The surface this nanobody covered lay mostly on the helices of its target, an alkylhydroperoxidase AhpD family core domain-containing protein from Reichenbachiella, and extended onto neighbouring loops. The structures and binding effects described here may be plausible, but all were computed and none was measured.

Target sequence: MERISFQNIPEGLYNGLYQMGEYLDHSGLDKQLQMLVEYRVSQINSCAFCLDMHFKEAVESGESTVRLSMVSAWKETELFSEVECVVLQFAEAVTLLSNNDIGEDIYASMRKYFDPDQIAAWTLAIVRINGWNRFMKAFKTKAGAYKIGQFA

Starting nanobody: QVQLQESGGGLVQAGGSLRLSCAASGNLSNILRTGWYRQAPGKERELVAGIFSGGSTDYADSVKGRFTISRDNAKNTVYLQMNSLKPEDTAVYYCAVVLPRLRPGGGGEYYWGQGTQVTVSS

Co-folded model of the target and the binder:
Amino acid sequence: MERISFQNIPEGLYNGLYQMGEYLDHSGLDKQLQMLVEYRVSQINSCAFCLDMHFKEAVESGESTVRLSMVSAWKETELFSEVECVVLQFAEAVTLLSNNDIGEDIYASMRKYFDPDQIAAWTLAIVRINGWNRFMKAFKTKAGAYKIGQFA
Amino acid sequence: QVQLQESGGGLVQAGGSLRLSCAASGNLSNILRTGWYRQAPGKERELVAGIFSGGSTDYADSVKGRFTISRDNAKNTVYLQMNSLKPEDTAVYYCAVVLPRLRPGGGGEYYWGQGTQVTVSS
């Protein structure tokens, strides 16, 4: 029971989100890790369409289904590198602001691997996926039938 | 199809001025940004100036106060006024239009002109 279809969105509505994507495409941030963050944030926000799309896109680009199946439990497994764990922790903190603050320990962990400009870009990446999650949930975009290239 | 035609390049002495023009044609719905980039020999292409669909502008630090980007929406033309030119500004200047990839999670796609040479002699 979709509320507003992608085809019926007012012209230009998503342009801000597209501009964030354009910036991130040239930011130098690791693309596989960005996709992992997109998936994890979509889990936290319970965006079924986003999970459908991001799972399929990540696997198509070479991501492991085993890693995707366990990313919600990243603290309990050795499948994720130290850099990945630090970014996942940051992504969860930025996403769950109503539940917690972004502590000094979390920021310090990011600073072990990233300079301030890179942390700003990671923050943008997390804001962007949260924005897409919220639109897709608000419009009840239907999940389960996403096909790679469907919007092309 | 998007087509971009640059003009206005050339040879100029240091301290001089040039005005570059970029005429855009084709399917230009929902432009995210139009801008000027430059590439000097042996260097990577870098942003010089951009103008967003809403009118705000962005400049490389090296050209702030000397270069001005503007647009004429009626002619689908973007301009770069380059004042107080320096030998370091010597490069091929490219016009670019960024259009959205229209899908959830989409970003921008760049369309480029052929470039126009700017040479600043000392």

Residues are numbered sequentially along each chain, not by an antibody scheme. At the start, the binder's CDR1 met target Y18, Q19 and E22. Its CDR3 ran across target Y18, E22, D25 and H26, with binder P104 resting among the hydrophobic target residues F6, F49, M53, W132, M136 and F151. Each mutant was made from the best design so far and compared with it, and substitutions were kept only when the prediction improved.

## Mutant 1: L102G and G105F

In CDR3, L102 lay against target Y18, while G105 offered only a backbone hydrogen bond to target R128. Together, L102G and G105F appeared to improve predicted binding, and both were carried forward.

G102 formed a backbone hydrogen bond to Y18. F105 kept the bond to R128 and settled among target F49, C50, M53, H54, I129, W132 and M136, displacing some contacts of binder P104. Filling this largely hydrophobic pocket was a likely benefit, although the two substitutions were not tested separately.

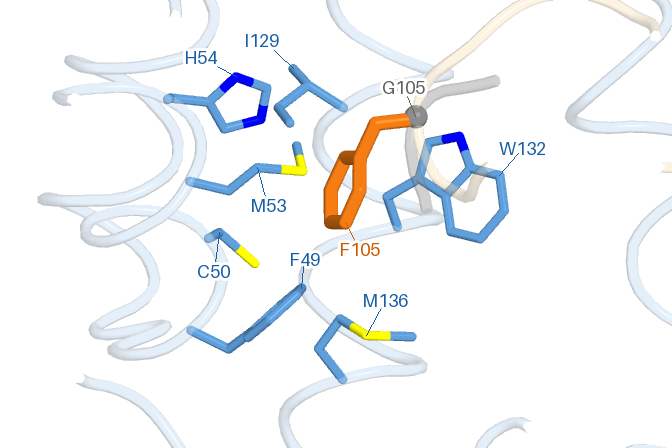
G105F beside target F49, M53, H54 and W132, with the old side chain gray, the new one orange and target residues blue. Throughout, dashed lines are the polar contacts of just the one model drawn; only those that persist from model to model count as bonds in the text.

## Mutant 2: F52Y and G108L

F52 in CDR2 rested on target E22, Y23 and H26, and the backbone of G108 in CDR3 hydrogen-bonded to E22. Carrying F52Y and G108L, the nanobody was predicted to be a far weaker binder than the best design so far.

It could not be placed reliably on the target. Both substitutions added bulk near E22, so crowding was one possible cause.

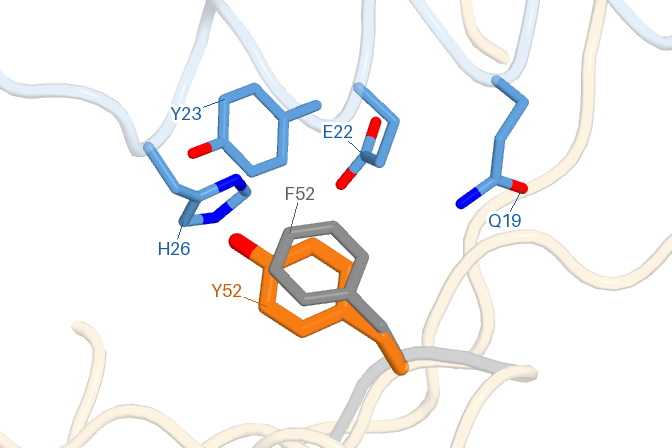
F52Y, overlaid on the earlier pose, with target Q19, E22, Y23 and H26.

## Mutant 3: P100L and F105L

In CDR3, P100 touched target N15 and Y18, and F105 occupied the pocket. Once both became leucine, predicted affinity for the target worsened sharply.

No dependable binding position emerged. Proline restrains a loop's backbone, and leucine lacks phenylalanine's broad, flat face, so the mutant may have lost loop shape, pocket fit or both.

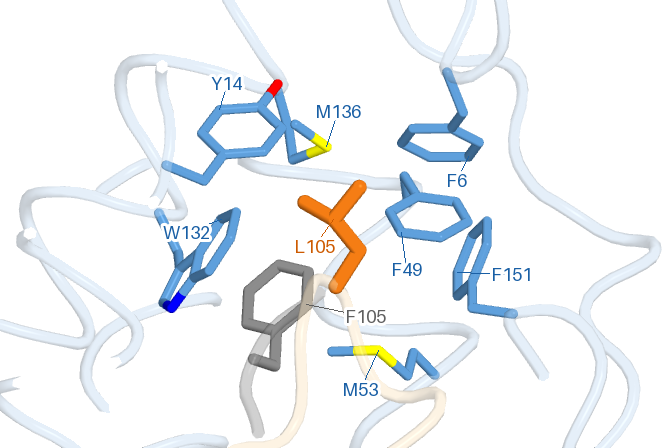
F105L with target F49, M53, W132 and M136.

## Mutant 4: R103S and G107T

In CDR3, R103 leaned on target F151, while G107 only grazed target Y18, G21, E22 and D25. With R103S and G107T, modelled binding weakened.

Yet S103 still touched F151 and hydrogen-bonded to its backbone and to Y18. T107 met G21 and E22 and hydrogen-bonded to D25, while binder F52 lost target H26. These contacts did not readily explain the decline, a reminder that new hydrogen bonds need not pay off.

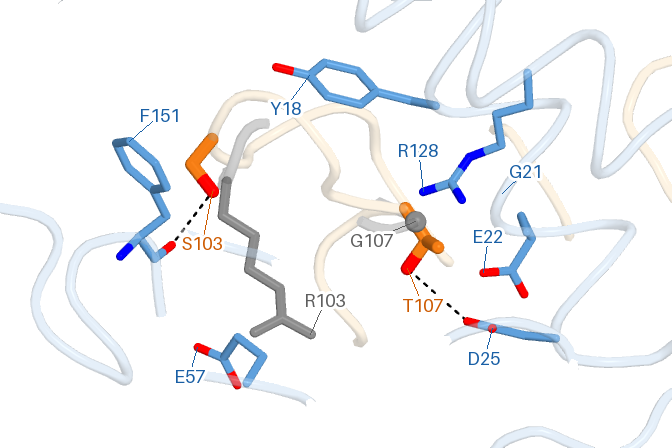
G107T and R103S with target Y18, G21, E22, D25 and F151.

## Mutant 5: R33K and R103Y

R33 in CDR1 formed a salt bridge with target E22 and a hydrogen bond to target H26, and R103 in CDR3 lay on target F151. R33K with R103Y appeared to impair predicted binding severely.

The complex had no trustworthy arrangement. Lysine keeps arginine's charge but not its spread of hydrogen-bond donors, and tyrosine replaces a flexible chain with a rigid ring. Either change could have been responsible.

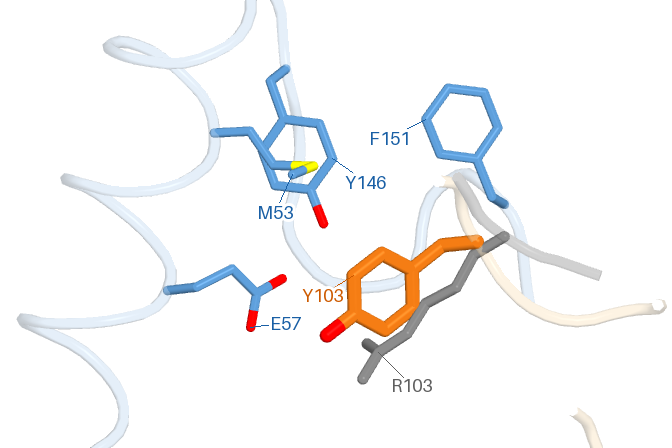
R103Y with target M53, E57, Y146 and F151.

## Mutant 6: N30Q

N30 in CDR1 made only glancing contact with target N15. Carrying N30Q, the nanobody was predicted to bind about as well as the best design so far, and the substitution was not kept.

Q30 brushed N15 just as lightly. Lengthening an amide side chain at the rim of the interface probably changed little.

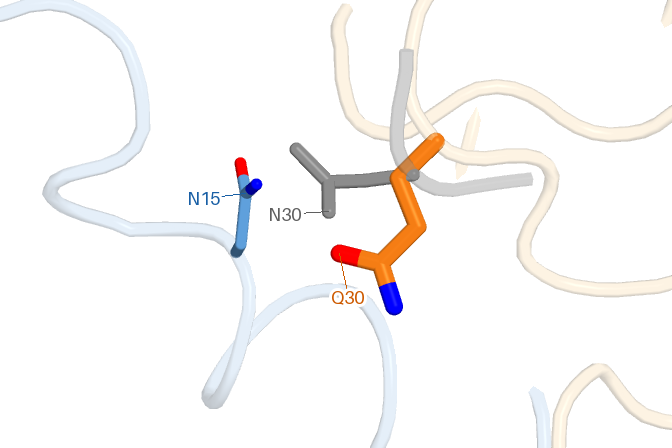
N30Q with target N15.

## Mutant 7: G108V

G108 in CDR3 hydrogen-bonded to target E22 through its backbone. After G108V, computed affinity for the target fell steeply.

No convincing bound structure was obtained. Glycine can adopt backbone shapes that branched valine resists, and this version of the loop may have needed that freedom.

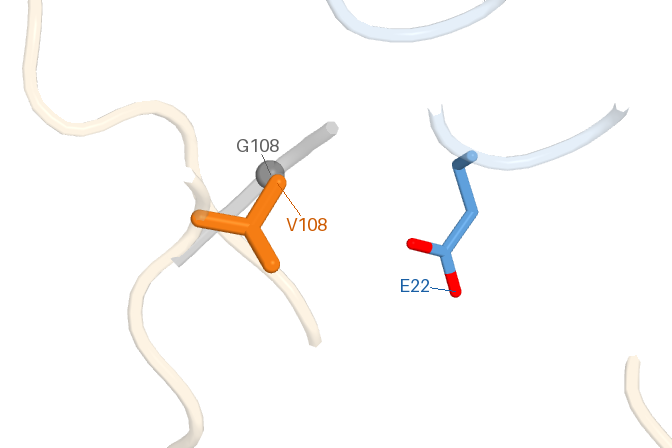
G108V with target E22.

## Mutant 8: L99K and R101D

In CDR3, L99 had no lasting contact with the target. R101, which had paired with target D25 at the start, now only skimmed target Y18. With L99K and R101D, predicted binding improved, and both were carried forward.

Neither new residue gained a contact. Elsewhere, binder N30 and L32 engaged target N15, and binder P104 regained target F49, while binder R33 lost H26 and its nonpolar contact with E22. The pair may have acted indirectly, by adjusting how the loops sat.

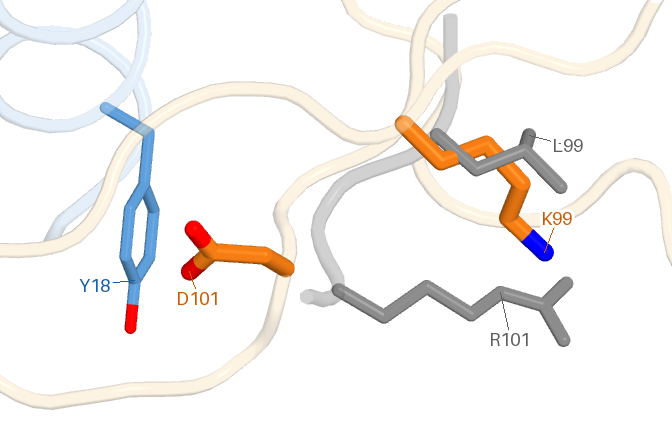
R101D and L99K with target Y18, the old binder overlaid on the new pose.

## Mutant 9: F52L and F105Y

F52 in CDR2 by now just brushed target Q19, while F105 in CDR3 sat among target F49, C50, M53, H54, I129 and W132. F52L with F105Y appeared to impair modelled binding.

L52 remained marginal. Y105 gained hydrogen bonds to target N133 but lost F49, and binder L32 and Y110 also shed contacts. A buried hydroxyl may have cost more than those bonds repaid, though F52L could have contributed.

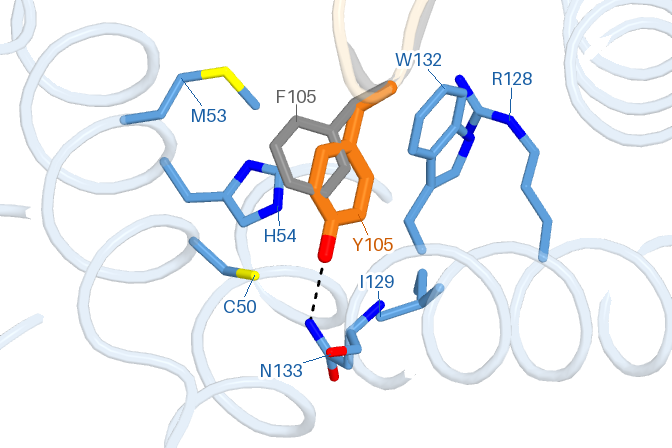
F105Y with target M53, H54, W132 and N133.

## Mutant 10: F105M

F105 filled the same pocket, its backbone bonded to target R128. Carrying F105M, the nanobody was expected to be a weaker binder than the best design so far.

M105 kept that bond and most of the pocket contacts but lost target I129. Because this substitution came alone, it suggested that hydrophobicity was not enough: a rigid ring probably fitted better than a slender, flexible chain.

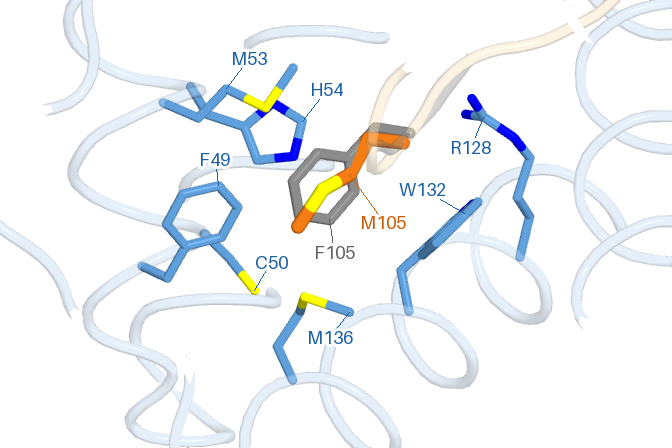
F105M with target F49, C50, M53, H54 and W132.

## Mutant 11: P100L and F105L

This pair returned in a CDR3 that now held K99 and D101, with P100 against target Y18 and F105 in the pocket. Predicted affinity for the target again worsened greatly.

The binding position was once more unresolved. The changed neighbours evidently did not compensate for removing the proline and the aromatic ring together.

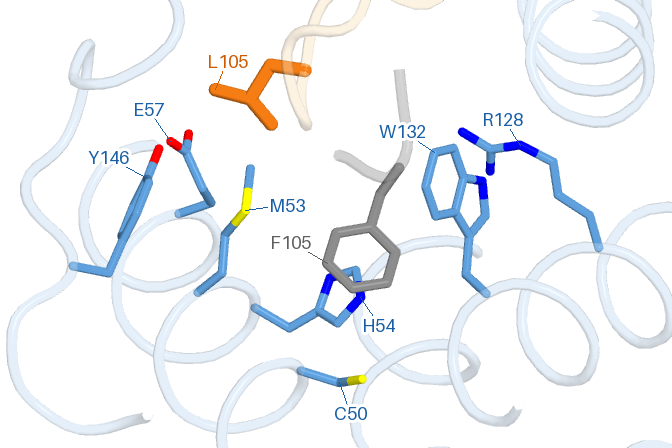
F105L, overlaid on the earlier pose, with target C50, M53, H54 and W132.

## Mutant 12: D101I and R103G

In CDR3, D101 scarcely reached target Y18, while R103 lay on target F151 and bonded to Y18 through its backbone. With D101I and R103G, computed binding weakened.

I101 found target A152, and G103 kept the bond to Y18 but lost F151. Binder P104 lost target M53, and binder F105 lost its bond to target R128. New contacts near target E22 and H26 apparently could not offset a looser loop tip.

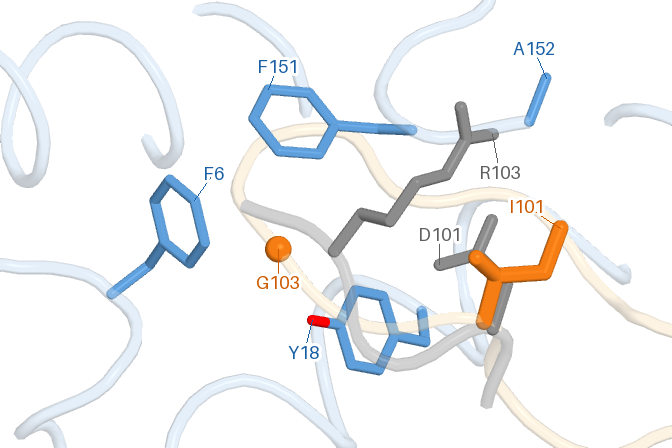
R103G and D101I with target F6, Y18, F151 and A152, the old binder overlaid on the new pose.

## Mutant 13: G108S and Y110H

In CDR3, G108 now only grazed target Y18 and E22, whereas Y110 hydrogen-bonded to E22 and rested against E22 and H26. G108S with Y110H appeared to impair predicted binding drastically.

No reliable complex emerged. The shorter histidine may have been unable to reach E22 as tyrosine's hydroxyl did, but the serine's share could not be separated.

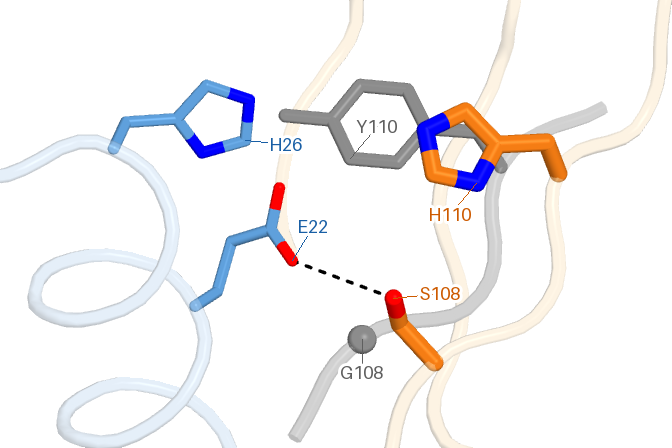
Y110H and G108S with target E22 and H26.

## Mutant 14: L32F and F105S

L32 in CDR1 nestled against target N15, Y18 and Q19, and F105 in CDR3 held the pocket. Carrying L32F and F105S, the nanobody was predicted to be a much weaker binder than the best design so far.

Its placement on the target was uncertain. A small, polar serine would probably leave the pocket unfilled, and phenylalanine might have crowded CDR1.

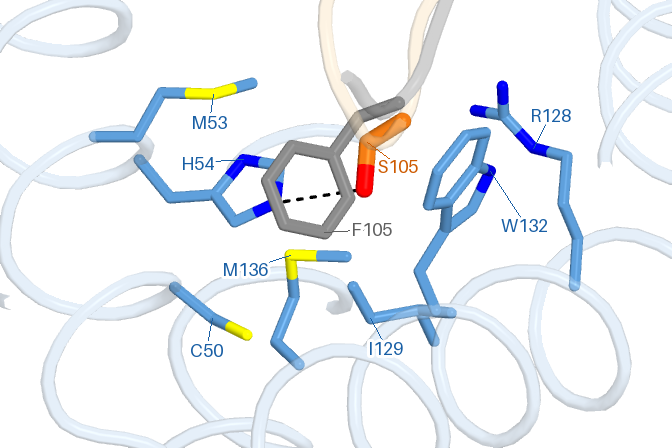
F105S with target M53, H54, I129 and W132.

## Mutant 15: P100N and G107A

In CDR3, P100 lay on target Y18, and G107 passed lightly over target Y18, G21 and E22. After P100N and G107A, modelled affinity for the target dropped sharply.

There was no dependable structure to inspect. Both substitutions altered backbone preferences, removing a restraint at one position and freedom at the other, which may have disturbed the loop's fold.

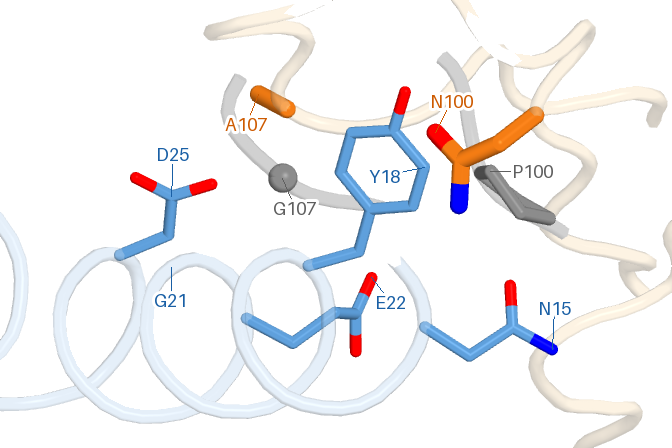
P100N and G107A with target N15, Y18, G21, E22 and D25.

## Mutant 16: G102S and F105Y

In CDR3, G102 made only faint contact with target F6, Y18 and F151, and F105 was seated in the pocket. With G102S and F105Y, predicted binding weakened greatly.

The nanobody found no well-defined position. Y105 had still occupied the pocket when paired with F52L, so serine at 102, or its combination with tyrosine, may have caused the extra damage.

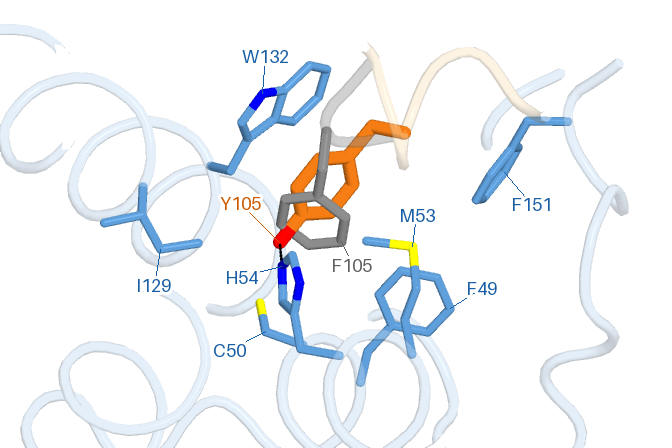
F105Y with target F49, M53, H54, I129 and W132.

## Mutant 17: G108V

G108V returned, now alongside K99 and D101, in a CDR3 where G108 merely skimmed target Y18 and E22. The substitution appeared to improve predicted binding and was carried forward.

V108 rested against E22, and binder N30 gained contact with target E11. Binder L32 lost Y18, and binder Y110 lost its nonpolar contacts with E22 and H26. The earlier G108V mutant differed only at 99 and 101, so those substitutions may have repositioned the loop enough to accept valine.

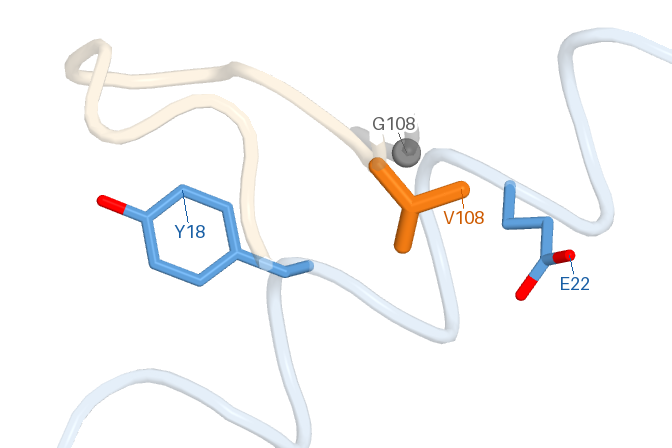
G108V with target Y18 and E22.

## The resulting design

The best design overall carried L99K, R101D, L102G, G105F and G108V, all in CDR3. It was predicted to bind far better than the starting nanobody, with a confidently modelled interface.

Final nanobody: QVQLQESGGGLVQAGGSLRLSCAASGNLSNILRTGWYRQAPGKERELVAGIFSGGSTDYADSVKGRFTISRDNAKNTVYLQMNSLKPEDTAVYYCAVVKPDGRPFGGVEYYWGQGTQVTVSS

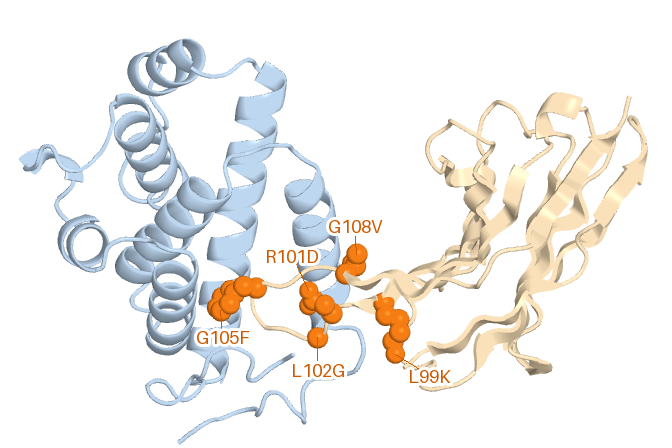
The whole final complex, with the target pale blue, the binder pale orange and side chains that differ from the start as orange spheres.

## What this target wants from a binder

The predictions favored phenylalanine at binder position 105, filling the pocket of target F49, C50, M53, H54, I129 and W132, with the backbone at 105 and 106 bonded to target R128. Methionine did worse there, as did every pair containing leucine, tyrosine or serine at 105. Alongside, binder P104 covered target F6, F49, M53 and F151.

They also favored retaining P100 against target Y18, the long R103 against target F151, and glycines at 102 and 107, although the evidence came from paired substitutions. Target E22 was served by a positive charge at binder 33, a tyrosine hydrogen bond from 110 and a compact hydrophobic side chain at 108. At the rim, binder N30 and L32 met target N15.

What the predictions discouraged was shrinking the pocket residue or making it polar, replacing the proline at 100, and trading established contacts for extra hydrogen bonds. They favored valine at 108 only with K99 and D101 present, so a substitution rejected in one loop could be worth retesting once its neighbours had changed.